The target is the bacterial crossover junction endodeoxyribonuclease RuvC: MRVVGMDLGSYQSGYGIVEKNGHNVFCVTFGEINLPRYKPLQKRLYIFYEKMEEIIKSYNPDEVAIEDLYLSLNVKTAFTLGQIRGVATLLAEKFGLPVFAYSPLEVKKAVVGYGLAQKEQVKAMIKRLLNLKELPTQNAADALAVALCHLNYLRI

The starting nanobody, numbered sequentially along its chain: QVQLQESGGGLVQAGGSLRLSCAASGSIISTNPNGWYRQAPGKEREFVAAIFIRGLTNYADSVKGRFTISRDNAKNTVYLQMNSLKPEDTAVYYCAVFIMGPGGQDYWGQGTQVTVSS

Predicted complex (target, then binder):
Amino acid sequence: MRVVGMDLGSYQSGYGIVEKNGHNVFCVTFGEINLPRYKPLQKRLYIFYEKMEEIIKSYNPDEVAIEDLYLSLNVKTAFTLGQIRGVATLLAEKFGLPVFAYSPLEVKKAVVGYGLAQKEQVKAMIKRLLNLKELPTQNAADALAVALCHLNYLRI
Amino acid sequence: QVQLQESGGGLVQAGGSLRLSCAASGSIISTNPNGWYRQAPGKEREFVAAIFIRGLTNYADSVKGRFTISRDNAKNTVYLQMNSLKPEDTAVYYCAVFIMGPGGQDYWGQGTQVTVSS
Repeated sequence: MRVVGMDLGSYQSGYGIVEKNGHNVFCVTFGEINLPRYKPLQKRLYIFYEKMEEIIKSYNPDEVAIEDLYLSLNVKTAFTLGQIRGVATLLAEKFGLPVFAYSPLEVKKAVVGYGLAQKEQVKAMIKRLLNLKELPTQNAADALAVALCHLNYLRI
Repeated sequence: QVQLQESGGGLVQAGGSLRLSCAASGSIISTNPNGWYRQAPGKEREFVAAIFIRGLTNYADSVKGRFTISRDNAKNTVYLQMNSLKPEDTAVYYCAVFIMGPGGQDYWGQGTQVTVSS
């Protein structure tokens, strides 16, 4: 079972792919999708689509896990993130991939055992538990964390 | 104060097995991620295995299929079963528990020596 986790942002999104074999998990890859700040939103949505499509084609995940929006955002940012999420879910449907969503609280509790963990703590823990060679960016760490959270809830 | 104490190390012939134990002084094993690390002379400490809160595991490539991490929550103990041991497995083995939250910190045991002879 291979899961792509996504931590979506207006200009920077994280992705992380984790594979489960029995109870064993390992990191396949992680990274960021960076969108140009000087381009309008509709162009940024298209660039996001193309980059995420290439990731899905290259790594062949079986399922998509997305971290839900954090409601402390202002309304404009929330709408922009909603559009990015809409593109991500449309793309998942294009490839026949089921999509699952998790709150930040669920993700942190499942992976690090503390729902109010700070971003630096989550990043350090992800690096340790997945034995990553380098410290991931915060977005990539959060994406790996949501993928791991999803794998903890699988009944298959 | 949380304390971790490793045991079960020793001298073993190549191809042999050992079972390491790491006992915690508090009930922290079931609610936090745990790991095993090792350090050979002149080398950096390296990852061996981890067990996530919900029981998923991850292993270094060098030990996959030979080592198994497990835990007994009732005994507040994490284990490392080491089979098919090789001379390159010779190291001091450390258990760790990673506690998150305010005032959270990493807890490390004192280490137990494992020596694998040819």

Every complex described here is a computed model, and every binding outcome is a prediction rather than a measurement.

## Variant 1: G101D

Consider G101D, in the binder's CDR3: predicted affinity drops below that of the starting design, our first incumbent. Gly101 only grazes target Tyr114 and Gln121, whereas Asp101 makes a backbone hydrogen bond to Gln121. That added bond doesn't explain the loss, though a carboxylate may be costly to desolvate here.

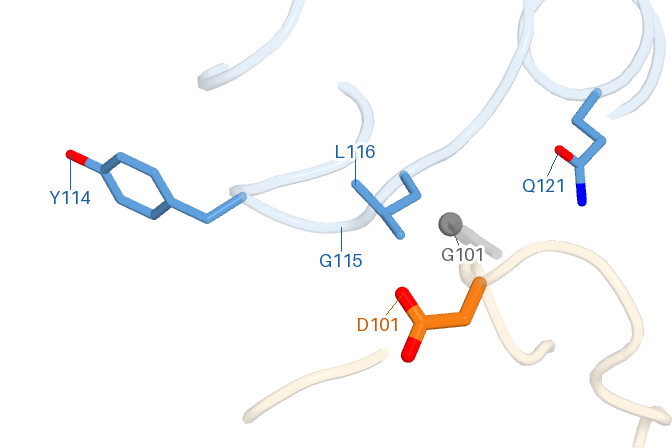
G101D beside target Tyr114 and Gln121, with the old side chain in gray, the new one in orange and target residues in blue. Throughout, dashed lines are the polar contacts of just the one model drawn; the text goes by what most predictions agree on, which may be fewer bonds.

## Variant 2: F98D

With F98D, also in CDR3, the binder is predicted to be far looser than the incumbent. Phe98 lies against target Met125 and Arg128, and the aspartate version yields no reliable pose. An acid might in principle pair with that arginine, but losing the large nonpolar ring apparently matters more.

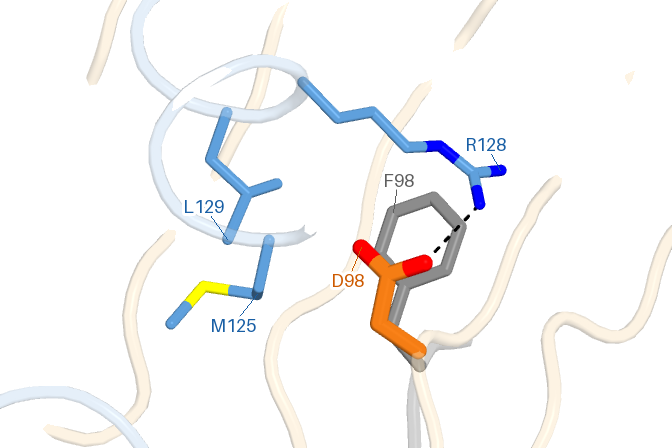
F98D next to target Met125, Arg128 and Leu129.

## Variant 3: F52K

F52K, in CDR2, makes for a much worse binder in the models. Phe52 sits among target Val25, Leu129 and Leu148, an entirely aliphatic patch. The lysine variant cannot be placed with confidence, plausibly because these residues offer nothing to compensate for burying a charge.

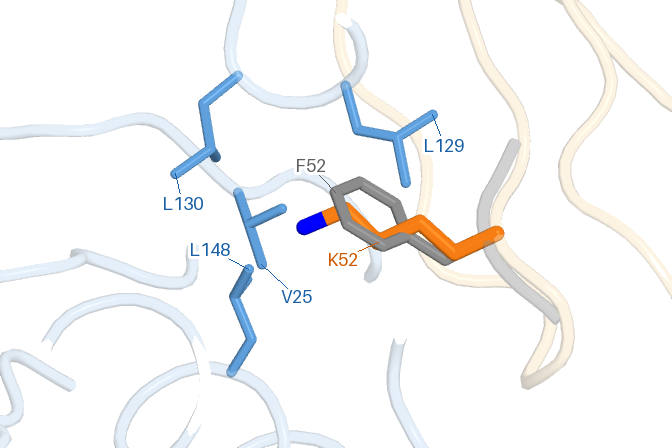
F52K laid onto the earlier design's pose, among target Val25, Leu129, Leu130 and Leu148.

## Variant 4: F52Y/T57K

Computationally, the binder carrying the CDR2 pair F52Y/T57K binds far less favorably than the incumbent. No dependable pose emerges. Tyrosine would bring a hydroxyl to the greasy patch around binder Phe52, while lysine replaces Thr57, whose backbone pairs with target His23 and Val25. Either edit, or both, could be responsible.

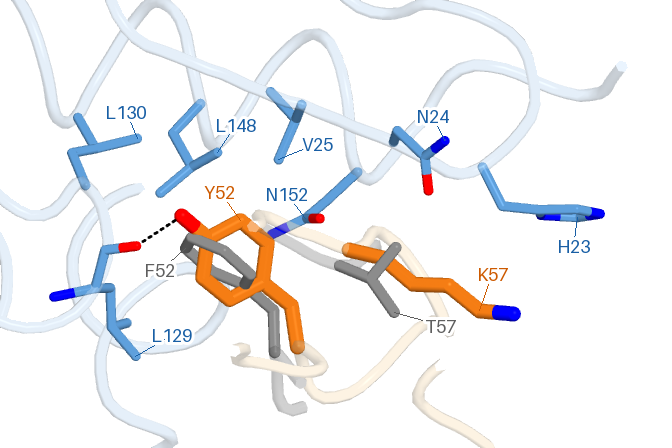
F52Y/T57K with target His23, Val25, Leu129 and Leu148.

## Variant 5: F98V

With F98V present, the binder's hold is expected to loosen. Val98 still touches target Met125 and Arg128, as the phenylalanine does, but presumably covers less of them. The penalty is milder than with aspartate, suggesting that both nonpolar character and size count here.

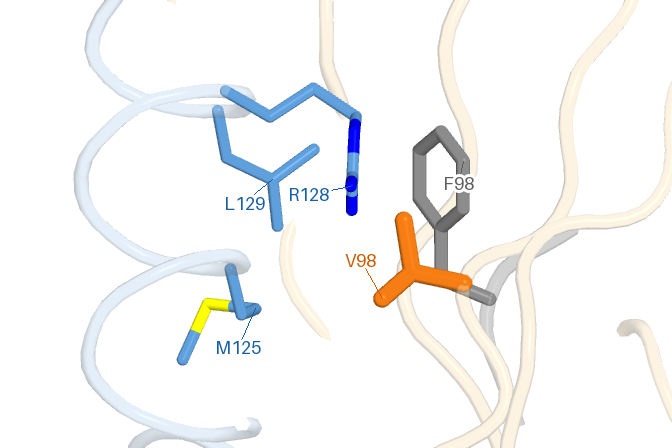
F98V against target Met125, Arg128 and Leu129.

## Variant 6: N58D

N58D, placed in the incumbent's CDR2, shifts predicted binding sharply for the worse. Asn58 hydrogen bonds to the backbone of target Leu129 and Leu130, and with aspartate the binding geometry becomes uncertain. The two side chains are almost the same shape, so chemistry is the likely cause: an amide can donate hydrogen bonds to backbone carbonyls, and a carboxylate cannot.

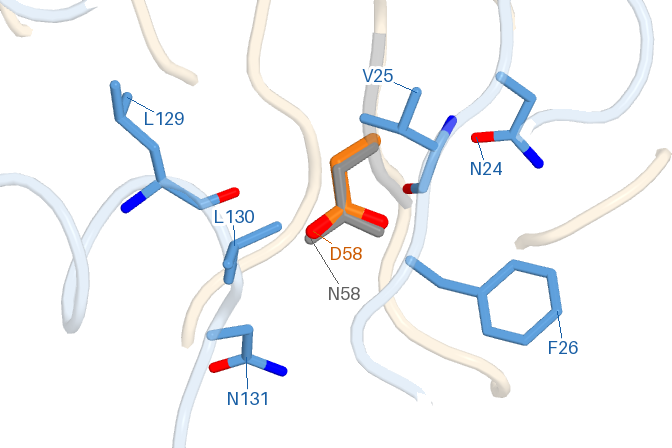
N58D laid onto the earlier design's pose, near target Leu129, Leu130 and Asn131.

## Variant 7: T57M

Consider T57M: predicted affinity is about level with the incumbent's, and the edit is not kept. Met57 preserves the backbone pairing with target His23 and Val25, trading threonine's extra hydrogen bond to His23 for packing against it. This position seems to work mainly through its backbone.

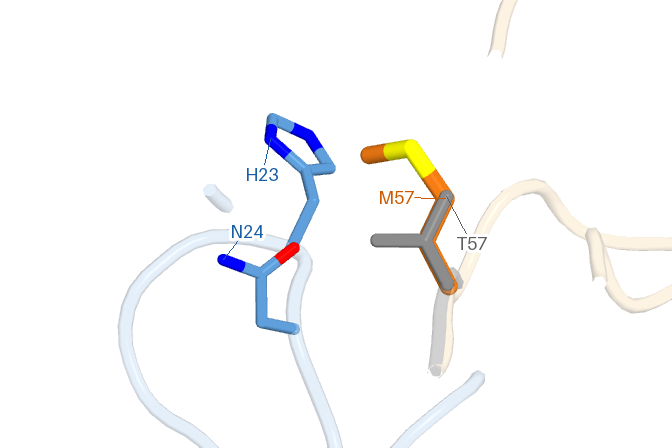
T57M alongside target His23 and Asn24.

## Variant 8: I53V

With I53V, in CDR2, the binder is predicted to be tighter, and it becomes the incumbent. Ile53 contacts target Val112, while the shorter valine meets both Val112 and Gly113. Binder Phe52 and Asn58 also gain packing against target Leu130, and binder Phe98 against target Leu129. Removing one carbon may let the surfaces settle together, although the Leu130 contacts also appear with the weaker G101D.

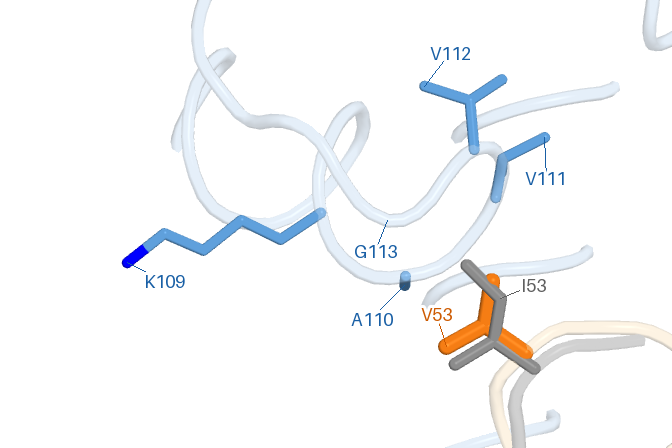
I53V beside the target stretch from Lys109 to Gly113.

## Variant 9: V53L/L56I

V53L/L56I, both in CDR2, makes for a far worse predicted binder. Leu53 merely skims target Lys109, Ala110, Val112 and Gly113, losing valine's closer fit. Binder Leu56 spans target Lys20, His23, Val25, Leu151 and Asn152, but its isomer isoleucine keeps only Val25 and Asn152. Both edits stay hydrophobic, so shape is the probable problem, though their shares can't be separated.

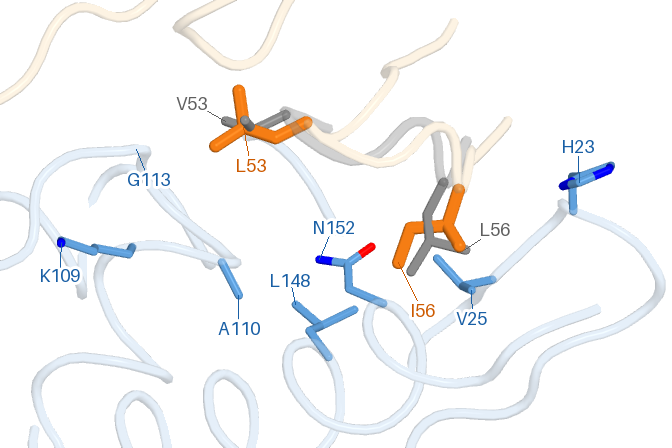
V53L/L56I with target His23, Val25, Lys109, Ala110, Gly113 and Asn152.

## Variant 10: R54G/G101S

Computationally, the binder carrying R54G/G101S binds more favorably than the incumbent, and both edits carry forward alongside I53V. In CDR2, Arg54 rests on target Asn152, whereas Gly54 only brushes Asn152 and Arg155. In CDR3, Ser101 now packs against target Tyr114, while binder Met100 loses that contact. Removing a positive charge near target Arg155 could help, as could the serine's packing, but neither edit is tested alone.

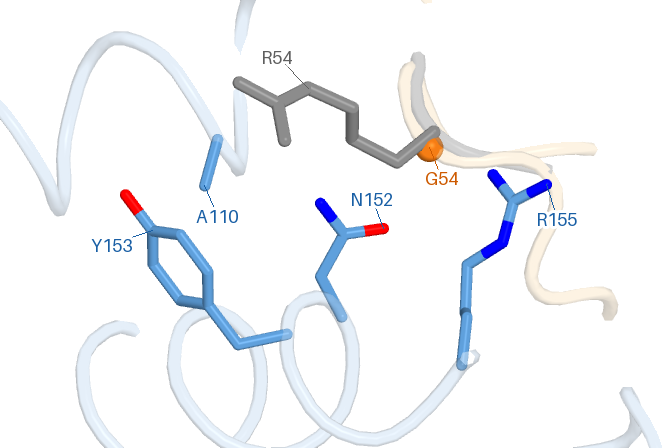
R54G near target Ala110, Asn152 and Arg155.

## Variant 11: P102V

Once P102V is in CDR3, the hold on the target is expected to loosen. Pro102 lies against target Tyr114, but Val102 meets Leu116 instead. Contacts shift elsewhere too, with binder Phe52 leaving target Val25 and gaining Val111. Proline's rigid ring may keep the loop in a shape that suits the wider interface.

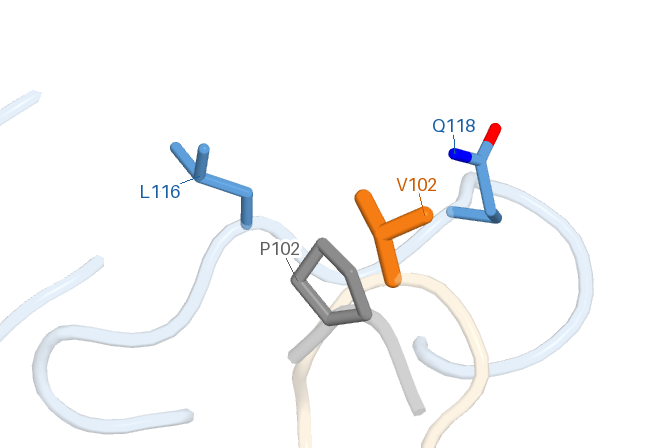
P102V near target Leu116 and Gln118, with the old binder laid onto the new pose.

## Variant 12: S101A

S101A, placed in the incumbent, leaves predicted binding about where it is, so serine stays. Ala101 contacts target Tyr114 just as Ser101 does. The hydroxyl therefore looks dispensable, and a small neutral side chain seems to be enough.

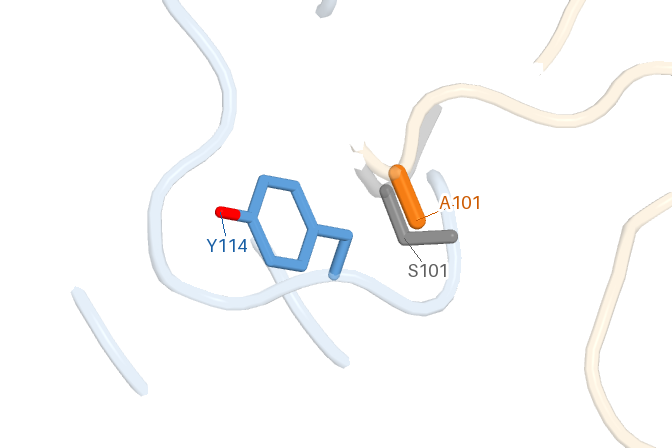
S101A against target Tyr114.

## Variant 13: F52M

Consider F52M: modelled affinity is essentially unchanged, and the incumbent keeps phenylalanine. Met52 retains contact with target Val25, Leu129 and Leu148, though not Leu130. A long, flexible nonpolar side chain can apparently fill this patch about as well as an aromatic ring.

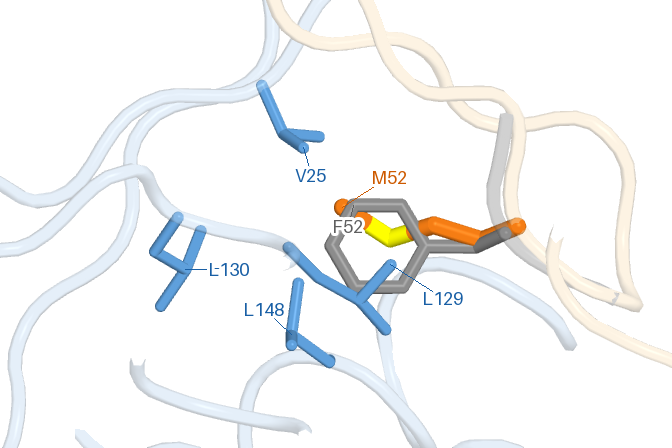
F52M among target Val25, Leu129, Leu130 and Leu148.

## Variant 14: N32R/G54L

With N32R/G54L, the binder is predicted to be far looser. CDR1 residue 32 hardly meets target Val112 before or after. Leu54 engages more than glycine does, packing against target Asn152 and making a backbone hydrogen bond to Arg155, yet binder Ser101 and Pro102 both lose target Tyr114. The bulk at 54 may displace the binder, but the new arginine could also be to blame.

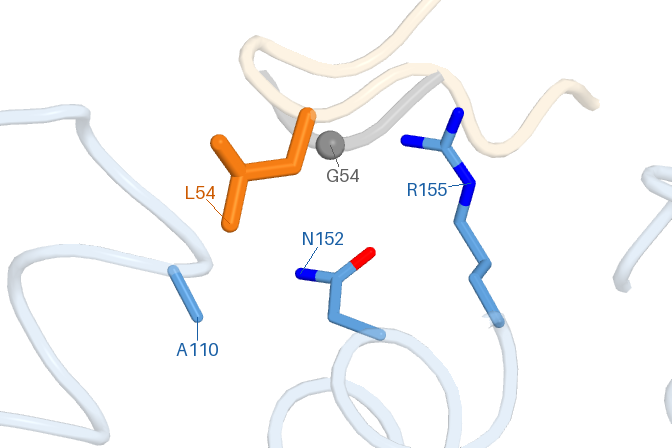
G54L near target Ala110, Asn152 and Arg155.

## Variant 15: D106G

D106G, in CDR3, makes for a much worse binder in the models. Asp106 forms a salt bridge with target Arg128, while glycine has no lasting contact with the target. Binder Ser101 and Pro102 also come off target Tyr114, so the charge pair probably helps position the loop, and glycine's flexibility may add to the damage.

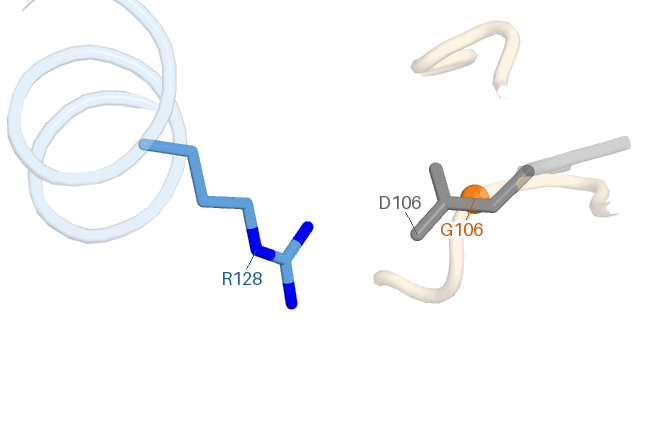
D106G opposite target Arg128.

## Variant 16: F52V

Computationally, the binder carrying F52V binds less favorably than the incumbent. Where Phe52 reaches target Val25, Leu129, Leu130 and Leu148, valine reaches only Leu129. Set beside methionine and lysine, this suggests the position needs reach as well as hydrophobicity.

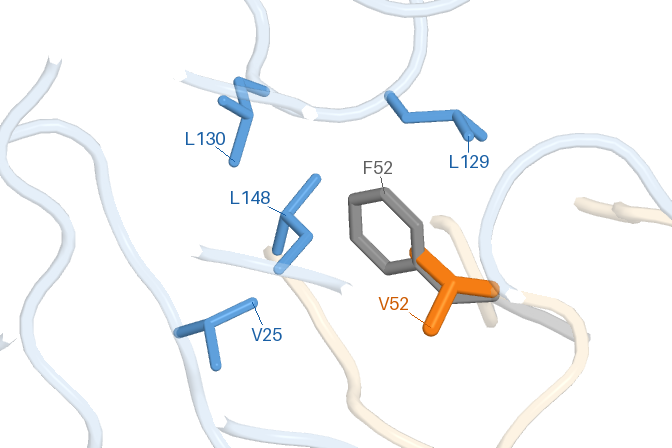
F52V with target Val25, Leu129, Leu130 and Leu148.

## Variant 17: T31A/L56V

With T31A/L56V present, the binder's hold is expected to loosen greatly. CDR1 residue 31 stays on the fringe, near target Gly113. Val56 gives up target Lys20, His23 and Leu151, and neighbouring binder Thr57 loses its backbone pairing with His23. Isoleucine at 56 sheds the same packing, which points to beta branching as a poor fit, although both substitutions come with a second edit.

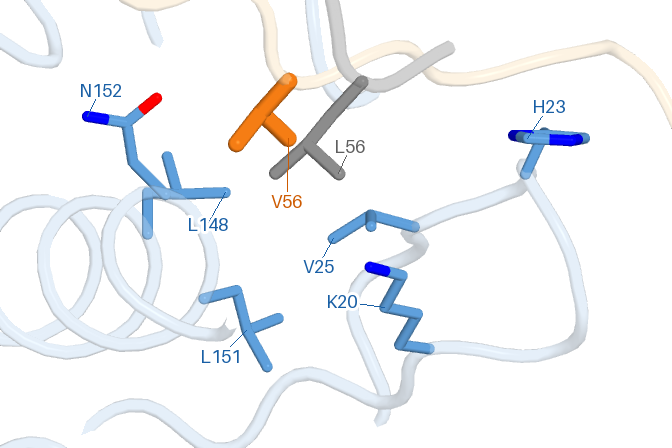
L56V among target Lys20, His23, Val25, Leu151 and Asn152.

## Variant 18: M100V

M100V, placed in the incumbent's CDR3, shifts predicted binding favorably and is kept. Val100 retains methionine's contacts with target Val112 and Gln121 but drops Met125. Binder Tyr59 picks up target Asn24, though it does that in weaker variants too. The contacts don't explain the gain; perhaps a compact side chain loses less freedom on binding.

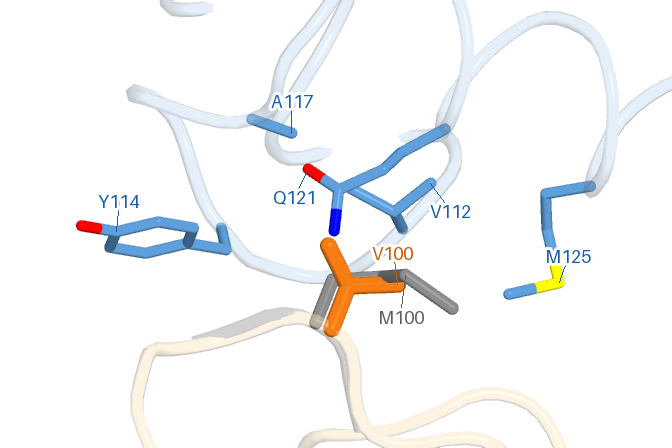
M100V beside target Val112, Gln121 and Met125.

## The resulting design

The best design overall carries I53V/R54G/M100V/G101S. It is predicted to bind far better than the starting nanobody, with a confidently modelled interface.

Its sequence: QVQLQESGGGLVQAGGSLRLSCAASGSIISTNPNGWYRQAPGKEREFVAAIFVGGLTNYADSVKGRFTISRDNAKNTVYLQMNSLKPEDTAVYYCAVFIVSPGGQDYWGQGTQVTVSS

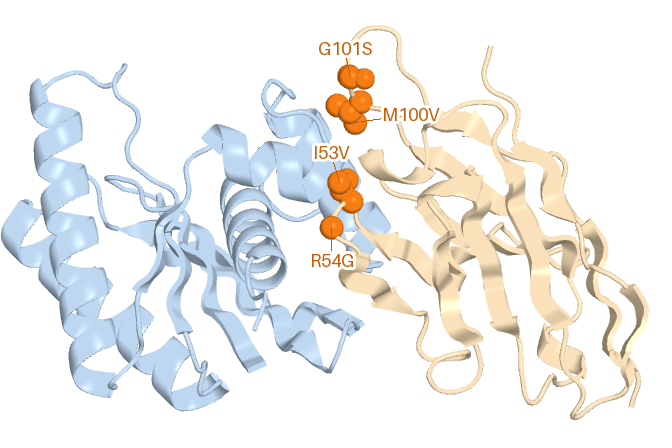
The whole final complex, with the target in pale blue, the binder in pale orange and side chains that differ from the start as orange spheres.

## What RuvC wants from a binder

The predictions favor a hydrophobic core built from CDR2 and CDR3. Binder position 52 needs a large nonpolar side chain, phenylalanine or methionine, for target Val25, Leu129 and Leu148. Phenylalanine does best of those tried at 98, against target Met125 and Arg128, and leucine appears to suit 56, reaching from target Lys20 and His23 across to Leu151 and Asn152.

Around that core, the models favor keeping the binder's polar anchors: the Asn58 amide on the backbone of target Leu129 and Leu130, the Asp106 salt bridge to target Arg128, and the backbone pairing of residue 57 with target His23 and Val25. Elsewhere compact residues fare well: valine at 53 and 100, serine or alanine at 101, proline at 102 against target Tyr114, and possibly glycine at 54.

The predictions argue against lysine at 52, aspartate at 58, 98 or 101, shrinking either core phenylalanine to valine, swapping Pro102 for valine, and removing the acid at 106. On the less certain evidence of paired edits, they also discourage beta branching at 56 and leucine at 53 or 54.